Researcher: The binder covers a mostly helical patch, with a short loop in it, on a bacterial TfuA-like core domain-containing protein.

The target sequence is: MHEATYIFAGPSLFGTGLSTVTTNGISWRPPARRGDIEQLVIKQKNPGVIGLADGTFHSYPSVGHVELREALDAGWRVYGLCSMGAIRVSEMSHMGMIPWGKVAKMFCSDRNLADDEVALVHSTETPYVPLSEPMLHIREFCAQAQQQDLLTGEQAAIILDSLRQRWYGDRTIANFRLEIASVCADHKLLTALLSATYNFDPYRLKQADLVSFATECPWTVGAQK

The starting minibinder, 63 residues long, is: SKWTRERLQDIVDAMAAMLTDPKGKEMLQQALYRIYEGKEEIDQEQYKKFIRDVLKVMDKYLN

How do the two meet?

Modeller: Binder helix 1 lies along target H187, T191, S195 and Y198. Helix 3 reaches target R177 and Y198, with a salt bridge from binder D59 to R177. All structures here are predicted, and every binding outcome is computed from them rather than measured.

Researcher: Binder L55, in helix 3, rests against target R177. What does L55W do?

Modeller: Predicted binding is far weaker than for the starting design, and the mutant cannot be placed reliably on the target. The indole ring may be too bulky for the space beside R177.

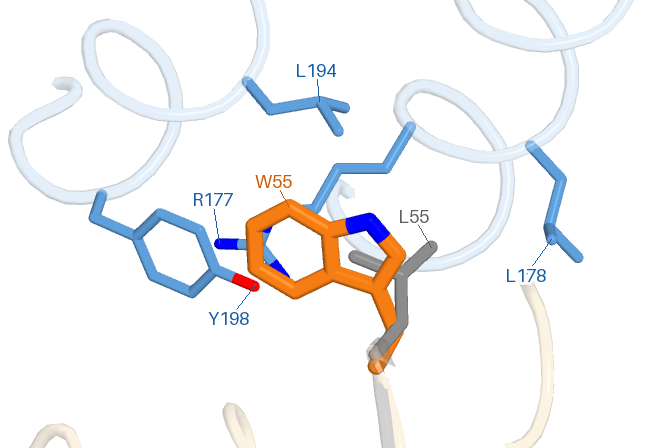
L55W is overlaid on the earlier pose near target R177, L178, L194 and Y198, with the old side chain gray, the new one orange and target residues blue. Throughout, dashed lines are the polar contacts of just the one model drawn; some don't hold up in repeat predictions, and the text doesn't count them.

Researcher: In helix 1, binder M15 touches target T191. What about M15E?

Modeller: Computed binding goes down sharply, leaving no dependable pose. Glutamate probably brings a charge into a spot that suits a nonpolar chain.

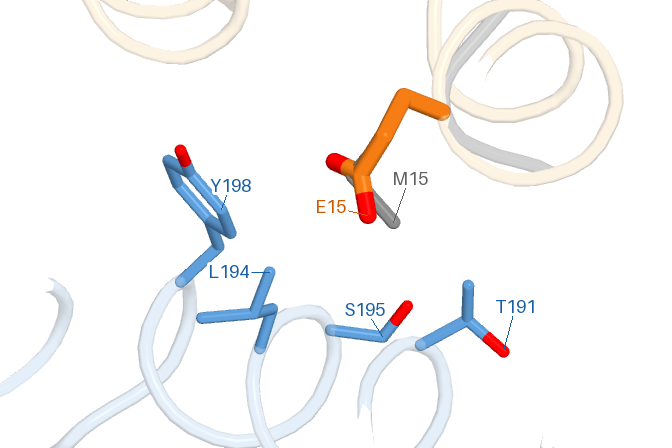
M15E is overlaid on the earlier pose near target T191, L194, S195 and Y198.

Researcher: And I11H+M15Y? Both original residues touch target T191, and I11 also meets H187.

Modeller: The pair is predicted to be very harmful. Its contacts are uncertain. Rigid rings may crowd this face of the helix, though either substitution could be responsible.

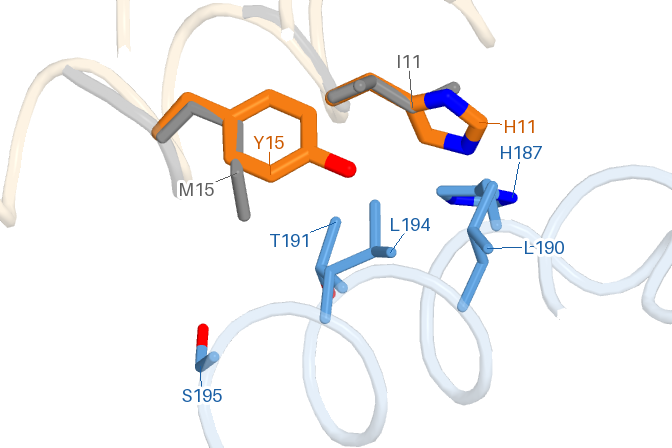
I11H+M15Y is overlaid on the earlier pose near target H187, T191 and L194.

Researcher: Binder S1 sits in a loop, without lasting contact with the target. How does S1M fare?

Modeller: It is predicted to bind worse. No clear pose emerges, and the contacts do not explain the loss.

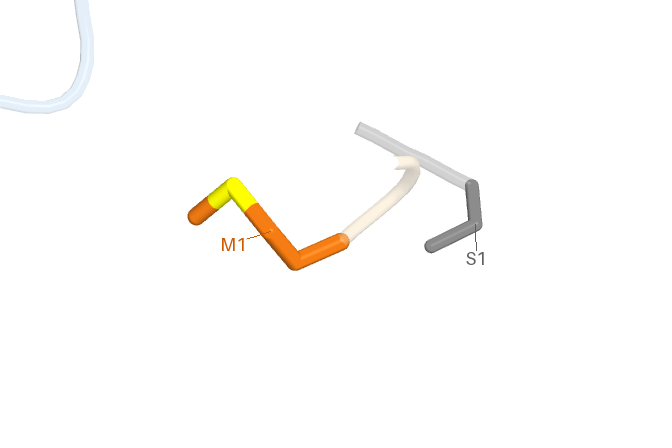
S1M is overlaid on the earlier pose, with no target residue close enough to draw.

Researcher: What happens with I11S+M15G, back at the binder positions facing target H187 and T191?

Modeller: Predicted binding is reduced, and the placement is unsettled. Both substitutions remove nonpolar surface, and glycine can loosen a helix, so either effect might contribute.

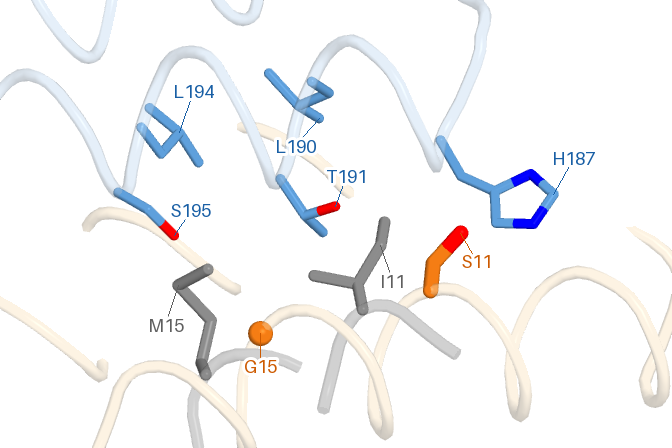
I11S+M15G is overlaid on the earlier pose near target H187, T191 and L194.

Researcher: Binder D10, in helix 1, lies against target H187 and hydrogen-bonds to it. What does D10I give?

Modeller: Computed binding goes down, with no trustworthy arrangement of the chains. A likely reason is that an isoleucine side chain cannot make that hydrogen bond.

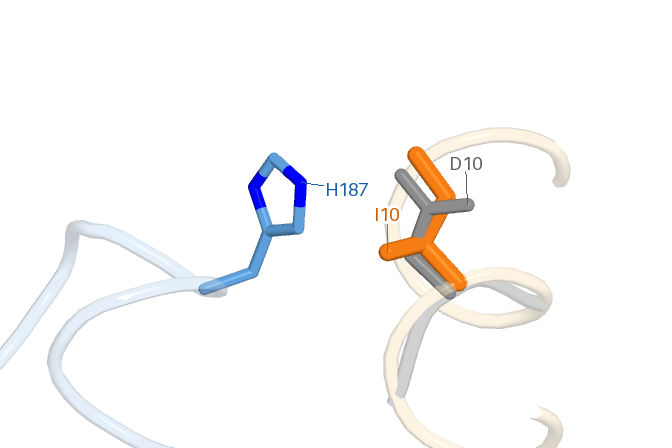
D10I is overlaid on the earlier pose beside target H187.

Researcher: Further along that helix, M18 contacts target S195 and Y198. What about M18T?

Modeller: Predicted binding is weaker, so the starting design remains the running best. The pose is uncertain, but short, branched threonine probably lacks methionine's reach toward the tyrosine ring.

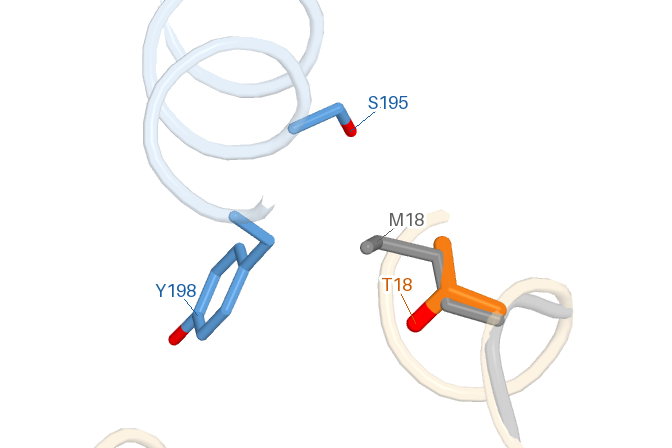
M18T is overlaid on the earlier pose near target S195 and Y198.

Researcher: Binder R7, in helix 1, touches target H187, while binder L55 touches R177. How does R7M+L55D compare?

Modeller: Predicted binding is greatly improved, and this mutant becomes the running best. M7 still meets H187. D55 sits against target A174 and R177, forms a salt bridge with R177 and hydrogen-bonds to Y198. Helix 1 contacts shift too: I11 trades target H187 for L194, M15 leaves T191 and gains S195 and Y198, and D10 keeps only its hydrogen bond to H187. A carboxylate plausibly suits the arginine and the tyrosine hydroxyl better than leucine does, but neither substitution appears alone, so the credit belongs to the pair.

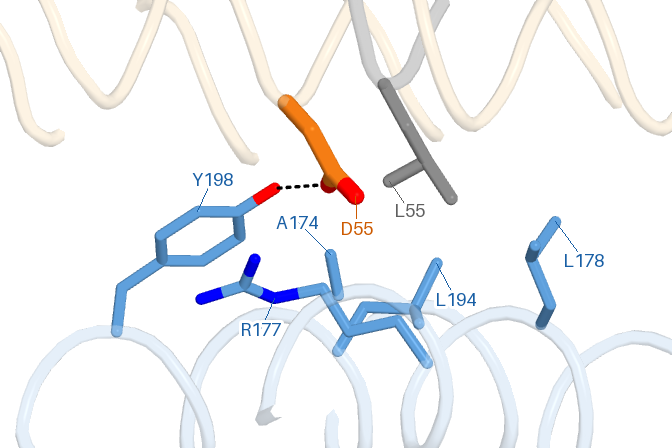
L55D is shown with target A174, R177, L178, L194 and Y198.

Researcher: With that pair carried forward, binder I11 touches target T191 and L194, and R52 in helix 3 touches target L178. What does I11P+R52E do?

Modeller: It is predicted to bind far worse than the running best, and its position is unresolved. Proline may distort helix 1, while R52E reverses a charge. This mutant cannot separate those effects.

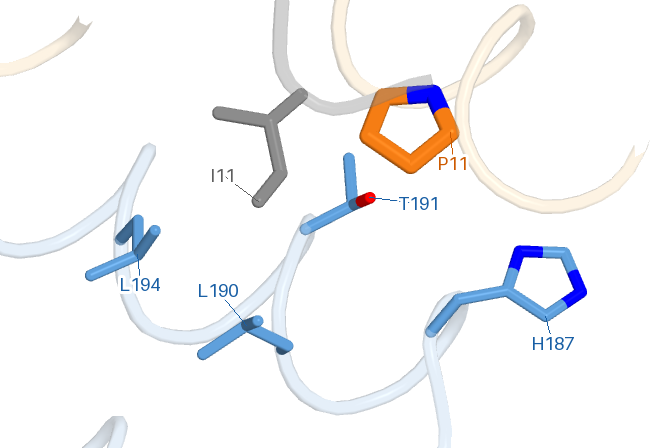
I11P is shown with target H187, L190, T191 and L194.

Researcher: Binder D10 hydrogen-bonds to target H187, and M15 lies against target L194, S195 and Y198. What about D10I+M15L?

Modeller: Computed binding goes down steeply, with no reliable pose. D10I is already predicted to be harmful in the starting design, so the missing hydrogen bond may contribute. The effect of leucine itself is unknown.

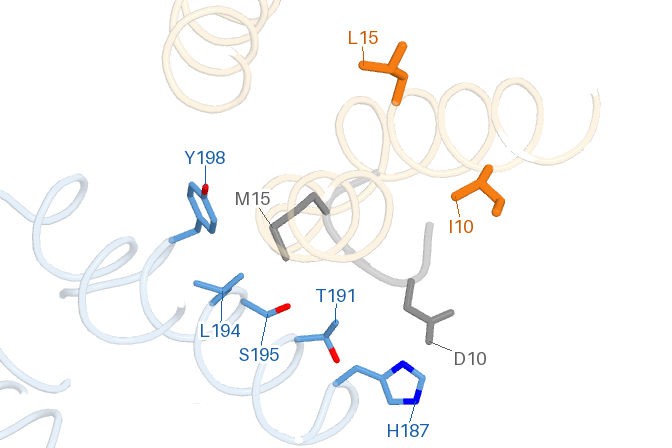
D10I+M15L is overlaid on the earlier pose near target H187, L194, S195 and Y198.

Researcher: And M18E+D55F? M18 touches target S195 and Y198, while D55 meets A174 and bonds with R177 and Y198.

Modeller: Predicted binding is much weaker, and the new contacts cannot be trusted. Phenylalanine cannot supply aspartate's polar bonds, and glutamate puts a charge where methionine lay against a ring. Either could account for the loss.

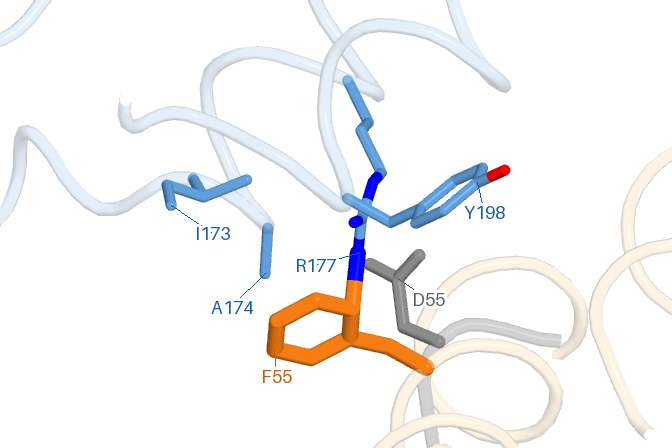
D55F is shown with target I173, A174, R177 and Y198.

Researcher: What does R52F do, at the binder arginine resting on target L178?

Modeller: It is predicted to be very harmful, with no settled pose. Phenylalanine might seem a good partner for leucine, but arginine's flexibility or charge may matter here.

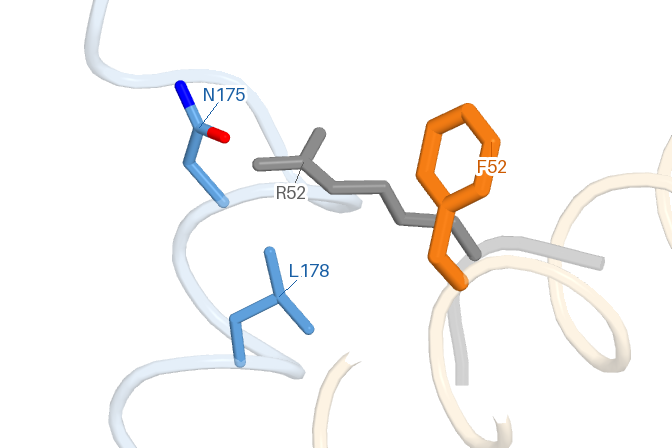
R52F is shown with target N175 and L178.

Researcher: How about R52E alone, at that same contact with target L178?

Modeller: Predicted binding is greatly reduced. The binder adopts a different pose, in which E52 has no consistent target partner. As with phenylalanine, losing the long, positively charged chain may be the cause. R52E could therefore explain the I11P+R52E result, although that does not show proline is harmless.

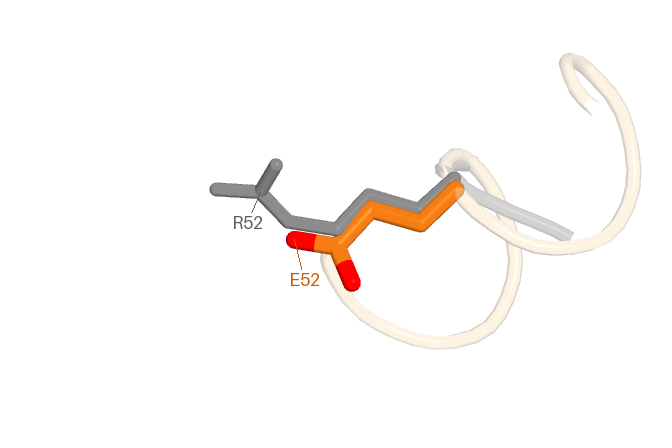
R52E is shown with the old binder laid onto the new pose and no target residue close enough to draw.

Researcher: What about D10T, at the aspartate that hydrogen-bonds to target H187?

Modeller: This mutant is predicted to bind far worse, and its placement is unclear. Threonine can form hydrogen bonds, but like isoleucine it is uncharged and branches near the backbone. Together, the two suggest a preference for aspartate's charge or geometry.

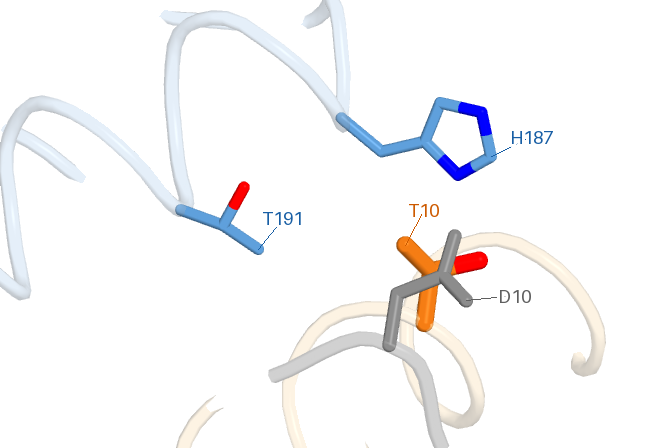
D10T is overlaid on the earlier pose near target H187 and T191.

Researcher: Binder K48, in helix 3, leans on target L178. What does K48L do?

Modeller: Computed binding goes up, and K48L joins the running best. L48 keeps the L178 contact, while binder A14 loses touch with target T191. Leucine probably offers a better nonpolar partner, with no charge to keep hydrated.

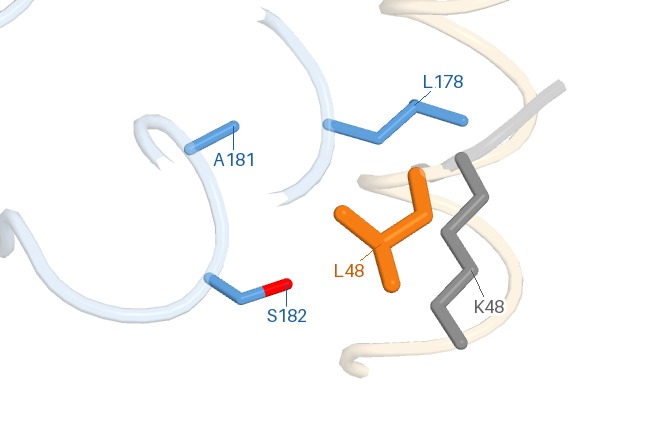
K48L is shown with target L178, A181 and S182.

Researcher: Its neighbour Y47 touches target A181 and hydrogen-bonds to that residue's backbone. How does Y47W fare?

Modeller: Predicted binding is weaker than for the running best. Yet W47 keeps both interactions and reaches target L190, while binder D10 again nestles against H187. The contacts do not explain the loss, though the larger ring may be awkward to accommodate.

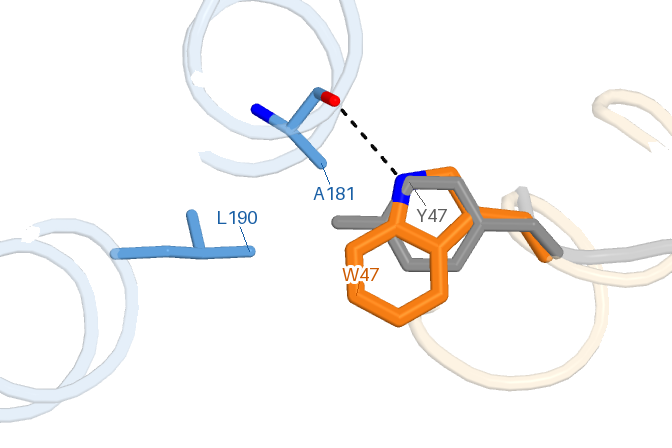
Y47W is shown with target A181 and L190.

Researcher: And Y47L, replacing the same tyrosine at target A181?

Modeller: It is predicted to be helpful and is carried forward. L47 loses the hydrogen bond and only grazes target A181 and L190. Elsewhere, binder W3 and D10 settle against target H187, binder I11 gains L190, and binder I51 loses A181. Given the tryptophan result, a smaller side chain here may let the rest of the binder seat better.

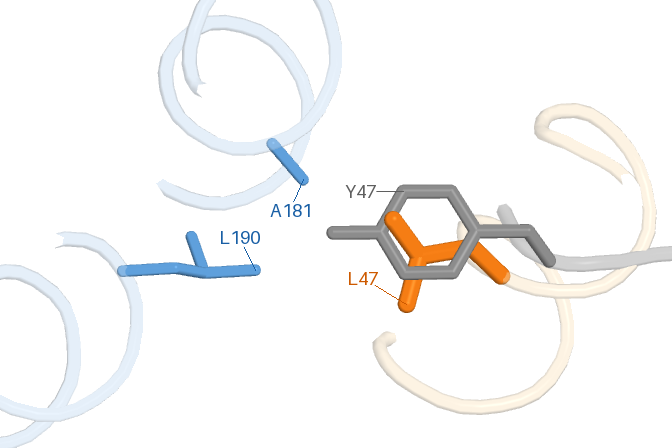
Y47L is shown with target A181 and L190.

Researcher: Which design is best overall?

Modeller: The one carrying R7M+Y47L+K48L+L55D. Its predicted binding is far stronger than the starting design's, and its interface is modelled with confidence.

Its sequence is: SKWTREMLQDIVDAMAAMLTDPKGKEMLQQALYRIYEGKEEIDQEQLLKFIRDVDKVMDKYLN

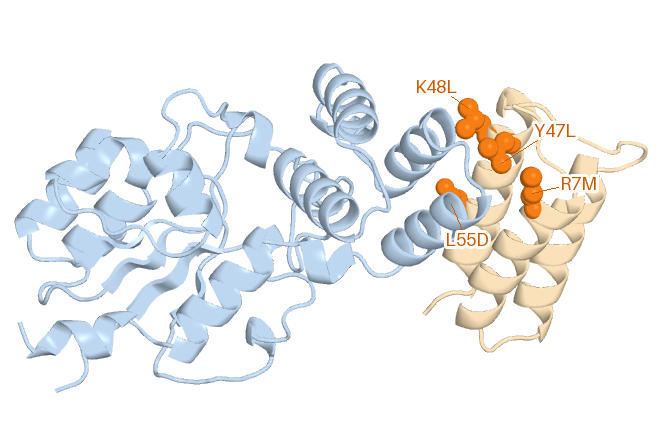
The final complex has the target in pale blue and the binder in pale orange, with side chains that differ from the start as orange spheres.

Researcher: What does this target want from a binder?

Modeller: The predictions favor a nonpolar face with well-placed aspartates. On helix 1, that means I11 against target L190, T191 and L194, and flexible M15 and M18 against target S195 and Y198. Binder D10 hydrogen-bonds to target H187, with binder W3 and M7 alongside.

On helix 3, they favor L48, I51 and R52 around target L178, and leucine over a large ring at position 47. Binder D55 links target R177 and Y198, though its predicted benefit is seen only together with M7. Binder M58 and L62 also cover Y198, and binder Q44 bonds to the backbone of target S182, but no mutant probes those positions.

The predictions argue against isoleucine or threonine at binder position 10, glutamate at 15, threonine at 18, phenylalanine or glutamate at 52, and tryptophan at 55. They also disfavor shrinking positions 11 and 15 together, or giving both aromatic rings.